# Fitting a helical minibinder to a diguanylate cyclase

How can a small helical protein cover exposed hydrophobic side chains while satisfying the charges and backbone groups beside them? That is the problem posed by this site on a Solirubrobacter diguanylate cyclase with a GGDEF domain, where helices and loops together form the surface. All structures here are computed, and every outcome is a prediction rather than a measured affinity.

Target sequence: MNRRFVLPGPDVGRLLLDRLIAEGVRYGRDFALVRISVPLGTADAIAPLLSACLRDADVIVRWEADELLALLPATDRPGAERAAERLRECVDVKIAVGAAHWVGDTAYDLLARAEPKH

Starting binder, 72 residues: DELGELVYGLARSAVKIGSKEAMKAVLEVVGTVILAKNGVKKYKELKKLAKKSKKNKKGRDELLKFIKEAVQ

The binder's first helix sets Leu6, Leu10, Ser13 and Ile17 against a nonpolar stretch of the target, while its Arg12, Ser13 and Lys16 engage target Asp92. From the second helix, Ala22 and Val26 meet target Leu49. Replacements always refer to the binder.

## The nonpolar faces of helices 1 and 2

Mutant 1 combines Leu6 to Trp, Lys16 to Met and Ile17 to Leu. Predicted affinity shows a large decline from the starting design. In helix 1, Leu6 originally rests on target Pro39, Thr42 and Val93, and Ile17 on Leu49. Lys16 pairs with Asp92 and hydrogen-bonds to the backbone of Glu89 and Cys90. The mutant has no reliable pose; added bulk or lost charge could be responsible.

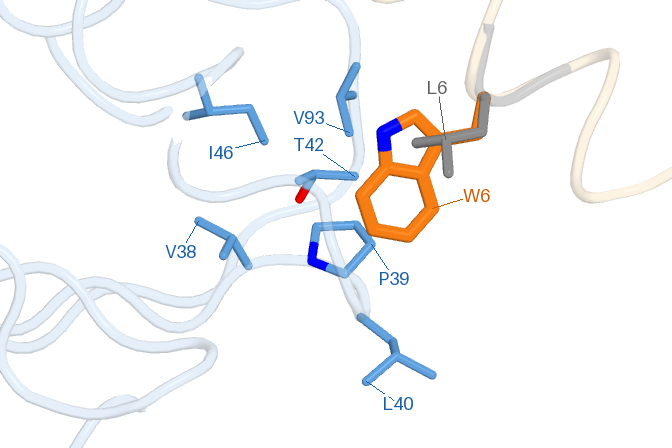
Leu6 to Trp, overlaid on the earlier pose near target Pro39, Thr42 and Val93, with the old side chain gray, the new orange and target residues blue. Only one of the repeated predictions is pictured each time, with dashes for its possible hydrogen bonds; the text goes by what most predictions agree on, which may be fewer bonds.

Mutant 2, Val26 to Leu, may render the binder far less potent, according to the prediction. Val26 in helix 2 lies against target Leu49, and with leucine no dependable pose emerges. Both are hydrophobic, so the likely problem is leucine's longer reach.

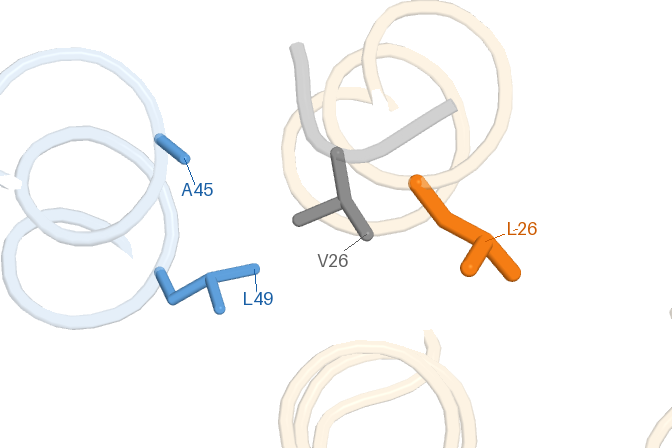
Val26 to Leu near target Ala45 and Leu49.

Engineered into the starting design, Glu21 to Leu (mutant 3) is predicted to tighten binding. The glutamate in helix 2 only grazes target Phe5 and Pro48, whereas leucine packs against Arg3 and Arg4. Arginine has a hydrocarbon stem beneath its charged tip, which probably offers leucine a surface to cover. This becomes the best design so far.

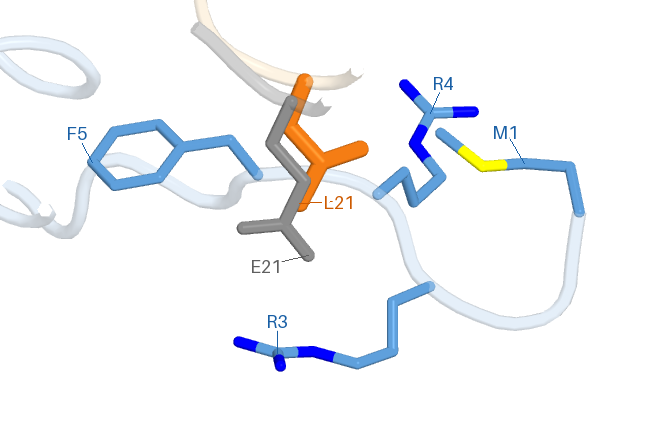
Glu21 to Leu beside target Arg3, Arg4 and Phe5.

## Helix 1 at the Asp92 loop

Predicted affinity after Gly9 to Ala (mutant 4) stands far below that of the best design so far. Gly9 in helix 1 skims target Asp92 and Val93. Alanine presses on Asp92, while binder Ile17 gains contact with Cys53 and Cys90, and binder Ala25 with Pro48. The methyl group may shift the binder's seating; extra contacts need not mean a better fit.

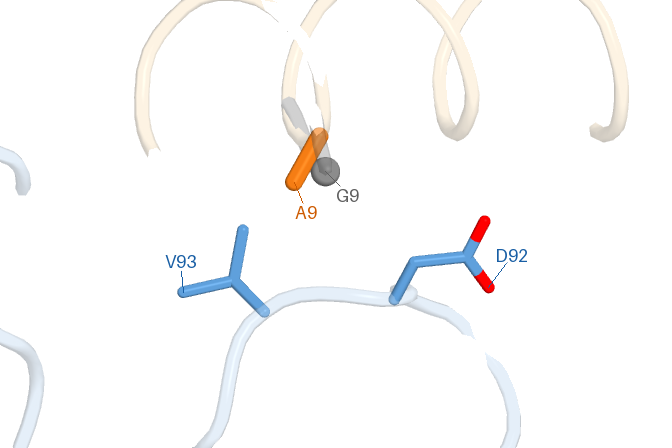
Gly9 to Ala beside target Asp92 and Val93.

If Arg12 to Glu is made (mutant 5), the binder is expected to bind much worse. Arg12 in helix 1 lies along target Asp92 and forms a salt bridge with it. Glutamate leaves no credible pose, plausibly because attraction becomes repulsion.

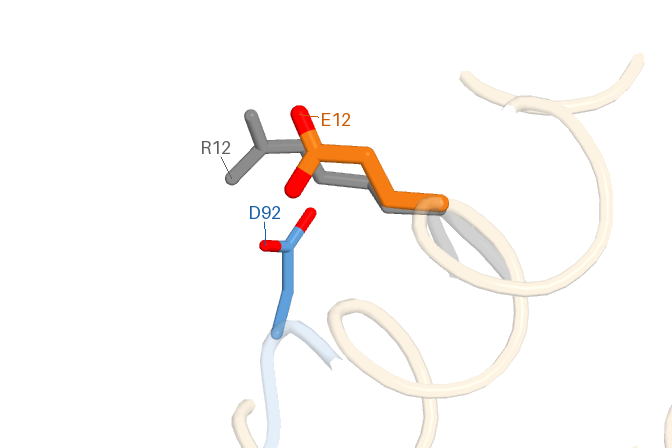
Arg12 to Glu, overlaid on the earlier pose beside target Asp92.

For mutant 6, with Gly9 to Thr, Arg12 to His and Ala25 to Ile, the computed change in binding is a large decrease. No pose can be trusted. Threonine adds bulk near target Asp92 and Val93, and histidine, shorter and mostly neutral, is a poor substitute in the salt bridge. In helix 2, isoleucine enlarges a residue that brushes target Asp44, Ala45 and Pro48. Any of these could contribute.

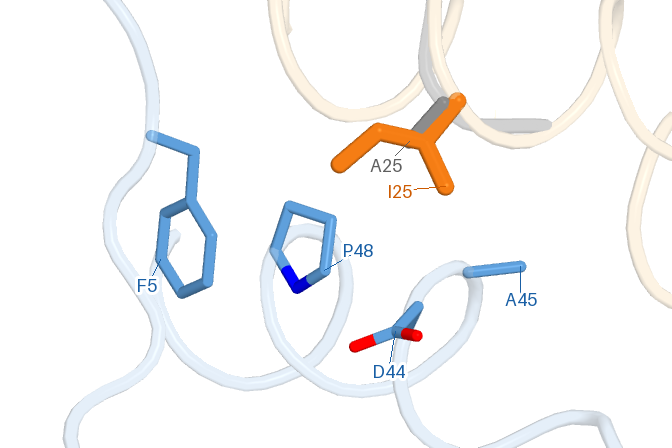
Ala25 to Ile, overlaid on the earlier pose near target Asp44, Ala45 and Pro48.

## The target's N-terminal loop

Mutant 7 carries Tyr8 to Phe, Leu21 to Glu and Glu45 to Lys. Predicted affinity declines from the best design so far. Positions 8 (helix 1) and 45 (helix 3) make no lasting target contact before or after. Position 21 gives up its packing on target Arg3 and Arg4 for glancing contact with Arg3, Phe5 and Pro48. Given mutant 3, losing leucine is the likeliest cause.

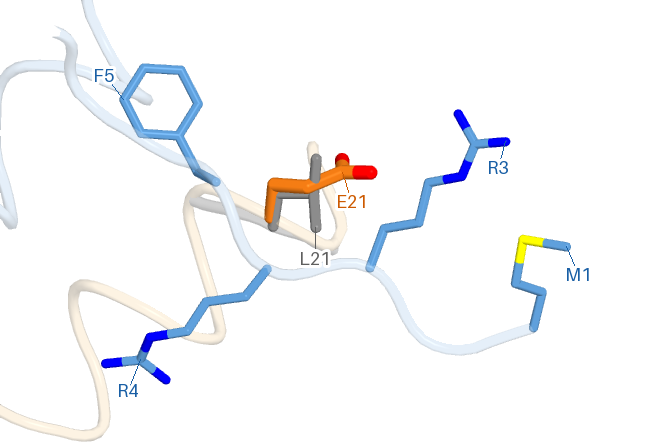
Leu21 to Glu beside target Arg3, Arg4 and Phe5.

## Helix 1 along Ile46 and Val93

Mutant 8, with Leu10 to Phe, Arg12 to Lys and Lys16 to Arg, is modelled as far less potent. Leu10 sits against target Ala45, Ile46 and Val93, and the two basic residues pair with Asp92. The mutant retains both charges yet finds no convincing pose, suggesting that shape or reach matters somewhere among the three.

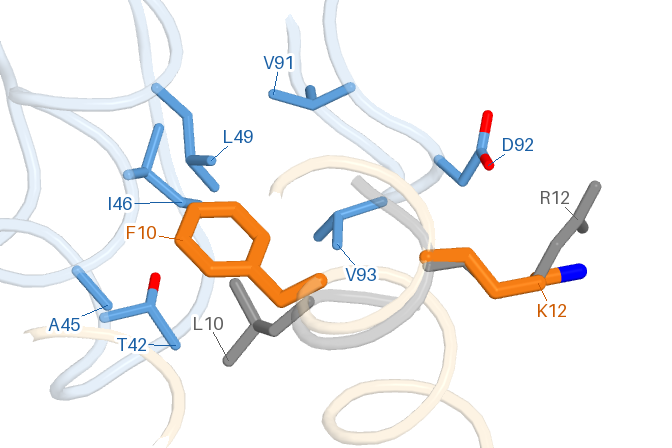
Leu10 to Phe and Arg12 to Lys, overlaid on the earlier pose near target Ile46, Asp92 and Val93.

Engineered together, Leu6 to Phe, Ser13 to Ala and Lys16 to Tyr (mutant 9) greatly loosen predicted binding. The pose becomes uncertain. Ser13 normally touches target Leu49 and Val91 and hydrogen-bonds to the Asp92 backbone, but alanine lacks its hydroxyl. Tyrosine cannot supply the salt bridge of Lys16, and phenylalanine enlarges position 6. Their effects cannot be separated.

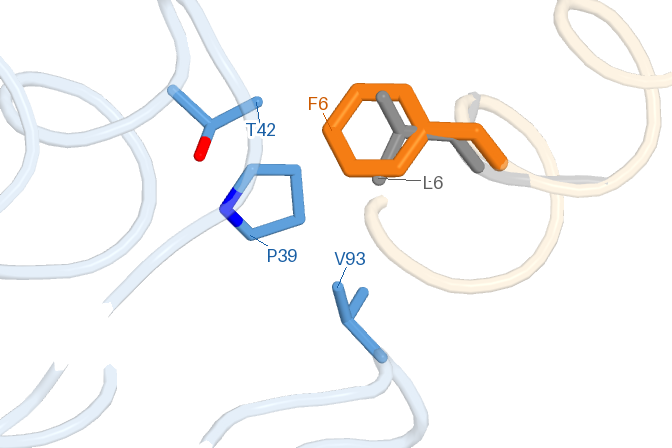
Leu6 to Phe, overlaid on the earlier pose near target Pro39, Thr42 and Val93.

Computed affinity after Gly9 to His (mutant 10) falls far below that of the best design so far. Where glycine just clears target Asp92 and Val93, histidine yields no settled pose. Together with the alanine result, this suggests there is little room for any side chain.

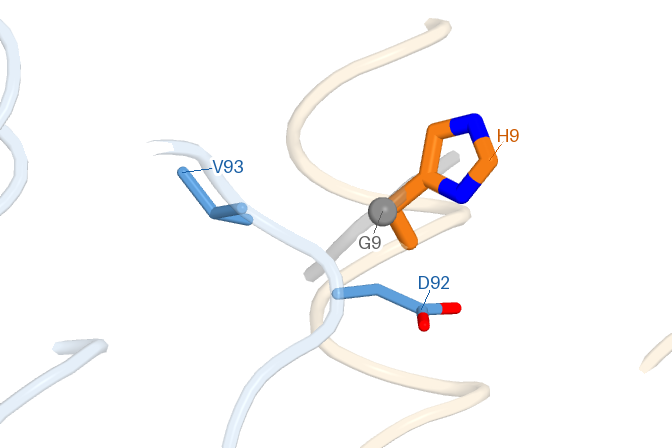
Gly9 to His beside target Asp92 and Val93.

With Leu10 to Phe alone (mutant 11), the binder is expected to bind much worse. Leucine's contacts with target Ala45, Ile46 and Val93 give way to an unreliable pose, perhaps because a rigid ring cannot fit among them. This replacement could account for mutant 8, so the basic swaps there remain unjudged.

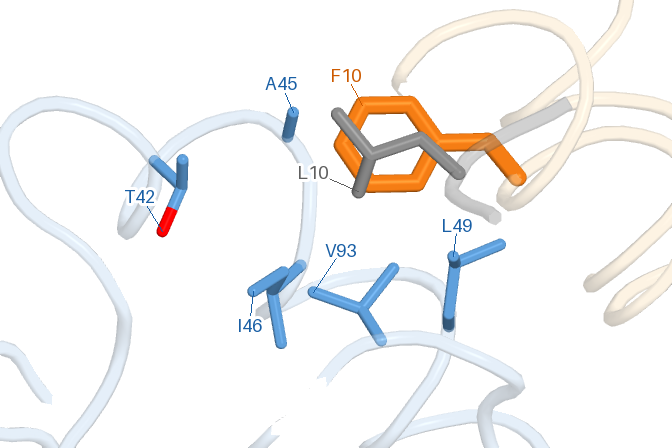
Leu10 to Phe near target Ala45, Ile46 and Val93.

## Around the target's Ala45 and Leu49 helix

For mutant 12, Val29 to Ile, the computed change in binding is a decrease. Valine in helix 2 scarcely reaches target Ala45; isoleucine packs against it, as binder Ala25 now does too. These added contacts do not explain the decline.

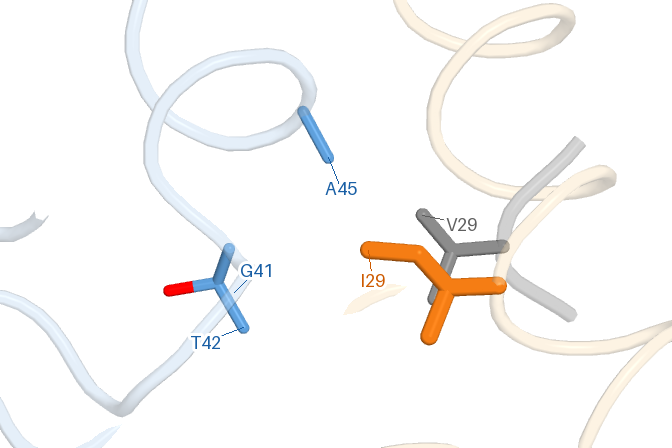
Val29 to Ile near target Thr42 and Ala45.

Mutant 13 makes Ile17 to Val. Predicted affinity improves on the best design so far. Both side chains rest on target Leu49, and binder Lys16 loses its hydrogen bond to the Cys90 backbone. A smaller residue may let helix 1 settle more comfortably, although the contacts show no clear reason. Val17 is carried forward with Leu21.

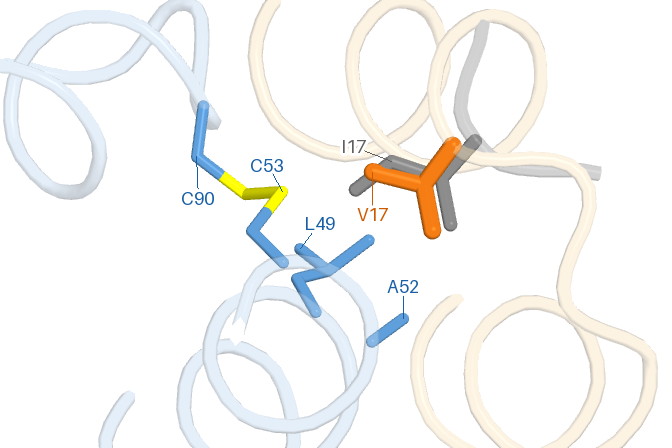
Ile17 to Val near target Leu49, Cys53 and Cys90.

Mutant 14 joins Ala22 to Gly, Lys24 to Ile and Glu45 to Lys, which the prediction suggests render the binder more potent. In helix 2, position 22 goes from packing on target Pro48 and Leu49 to grazing them. Position 24 trades a hydrogen bond to the Arg3 backbone for a light touch, and position 45 still has no steady contact.

Elsewhere, binder Val17 gains target Cys90 and Leu21 gains Phe5, while Leu10 loses Ala45 and Ser13 loses Leu49. This suggests a small repositioning that cannot be credited to one replacement. All three are carried forward.

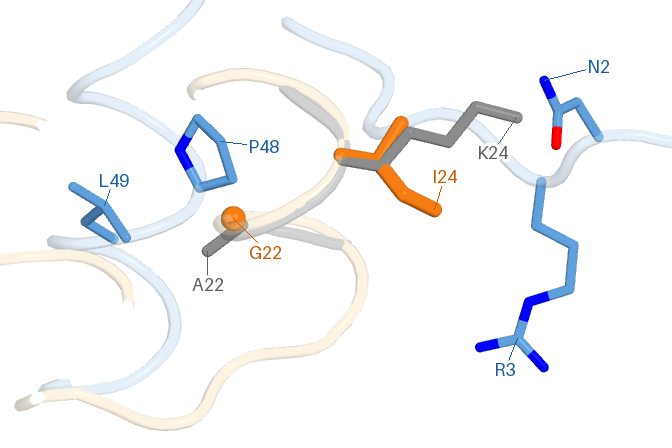
Ala22 to Gly and Lys24 to Ile near target Arg3, Pro48 and Leu49.

Engineered into this design, Ala25 to Val (mutant 15) is predicted to loosen binding greatly. Alanine lightly touches target Asp44, Ala45 and Pro48, while valine packs on Ala45. Binder Val26 loses target Leu49, and binder Glu28 loses a salt bridge with Arg4. The branched side chain may prop helix 2 away.

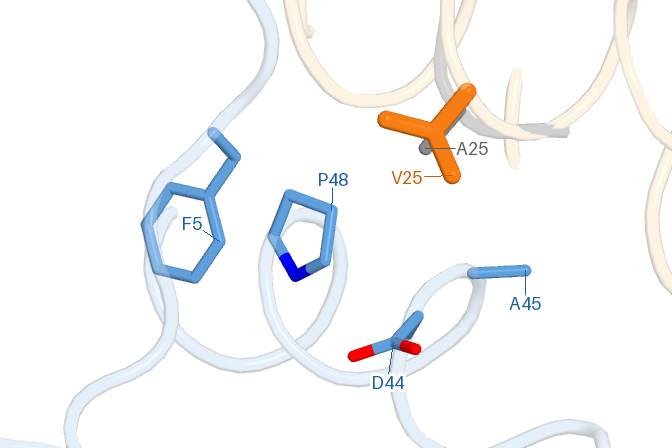
Ala25 to Val near target Asp44, Ala45 and Pro48.

## The flanking loops

Predicted affinity after Leu6 to Phe, Arg12 to Gln and Glu28 to Asp (mutant 16) stands far below that of the best design so far. Phe6 keeps leucine's partners, and Asp28 still pairs with target Arg4. Gln12 touches target Asp92 but forms no salt bridge. Binder Lys16 regains its bond to the Cys90 backbone, while Leu10 loses target Ile46 and Val17 loses Leu49. Lost charge and disturbed packing are both plausible causes.

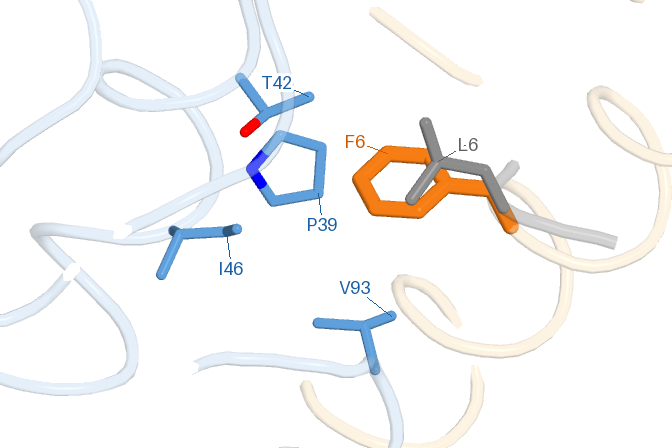
Leu6 to Phe near target Pro39, Thr42 and Val93.

## What this target wants

The best design overall is mutant 14, carrying Ile17 to Val, Glu21 to Leu, Ala22 to Gly, Lys24 to Ile and Glu45 to Lys. Its predicted binding is far better than the start's, and its interface is modelled with confidence.

Final sequence: DELGELVYGLARSAVKVGSKLGMIAVLEVVGTVILAKNGVKKYKKLKKLAKKSKKNKKGRDELLKFIKEAVQ

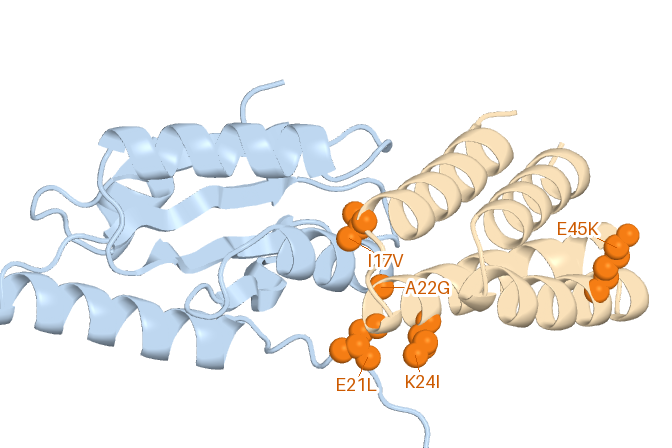
The final complex, with the target pale blue, the binder pale orange and side chains that differ from the start as orange spheres.

The predictions favor modest aliphatic side chains on the binder: Leu6 and Leu10 beside target Val93, Val17 and Val26 against Leu49, and Leu21 across Arg3, Arg4 and Phe5. They favor keeping Arg12 and Lys16 paired with target Asp92, Ser13 bonded to its backbone, and Glu28 paired with Arg4. Positions 6, 13, 16 and 28 change only in combinations, so their preferences are less certain.

They disfavor a negative charge at position 12, an aromatic ring at 10, and anything tried that is larger than Gly9, Ala25, Val26 or Val29. At this site, a residue that makes little contact may already be the size the predictions favor.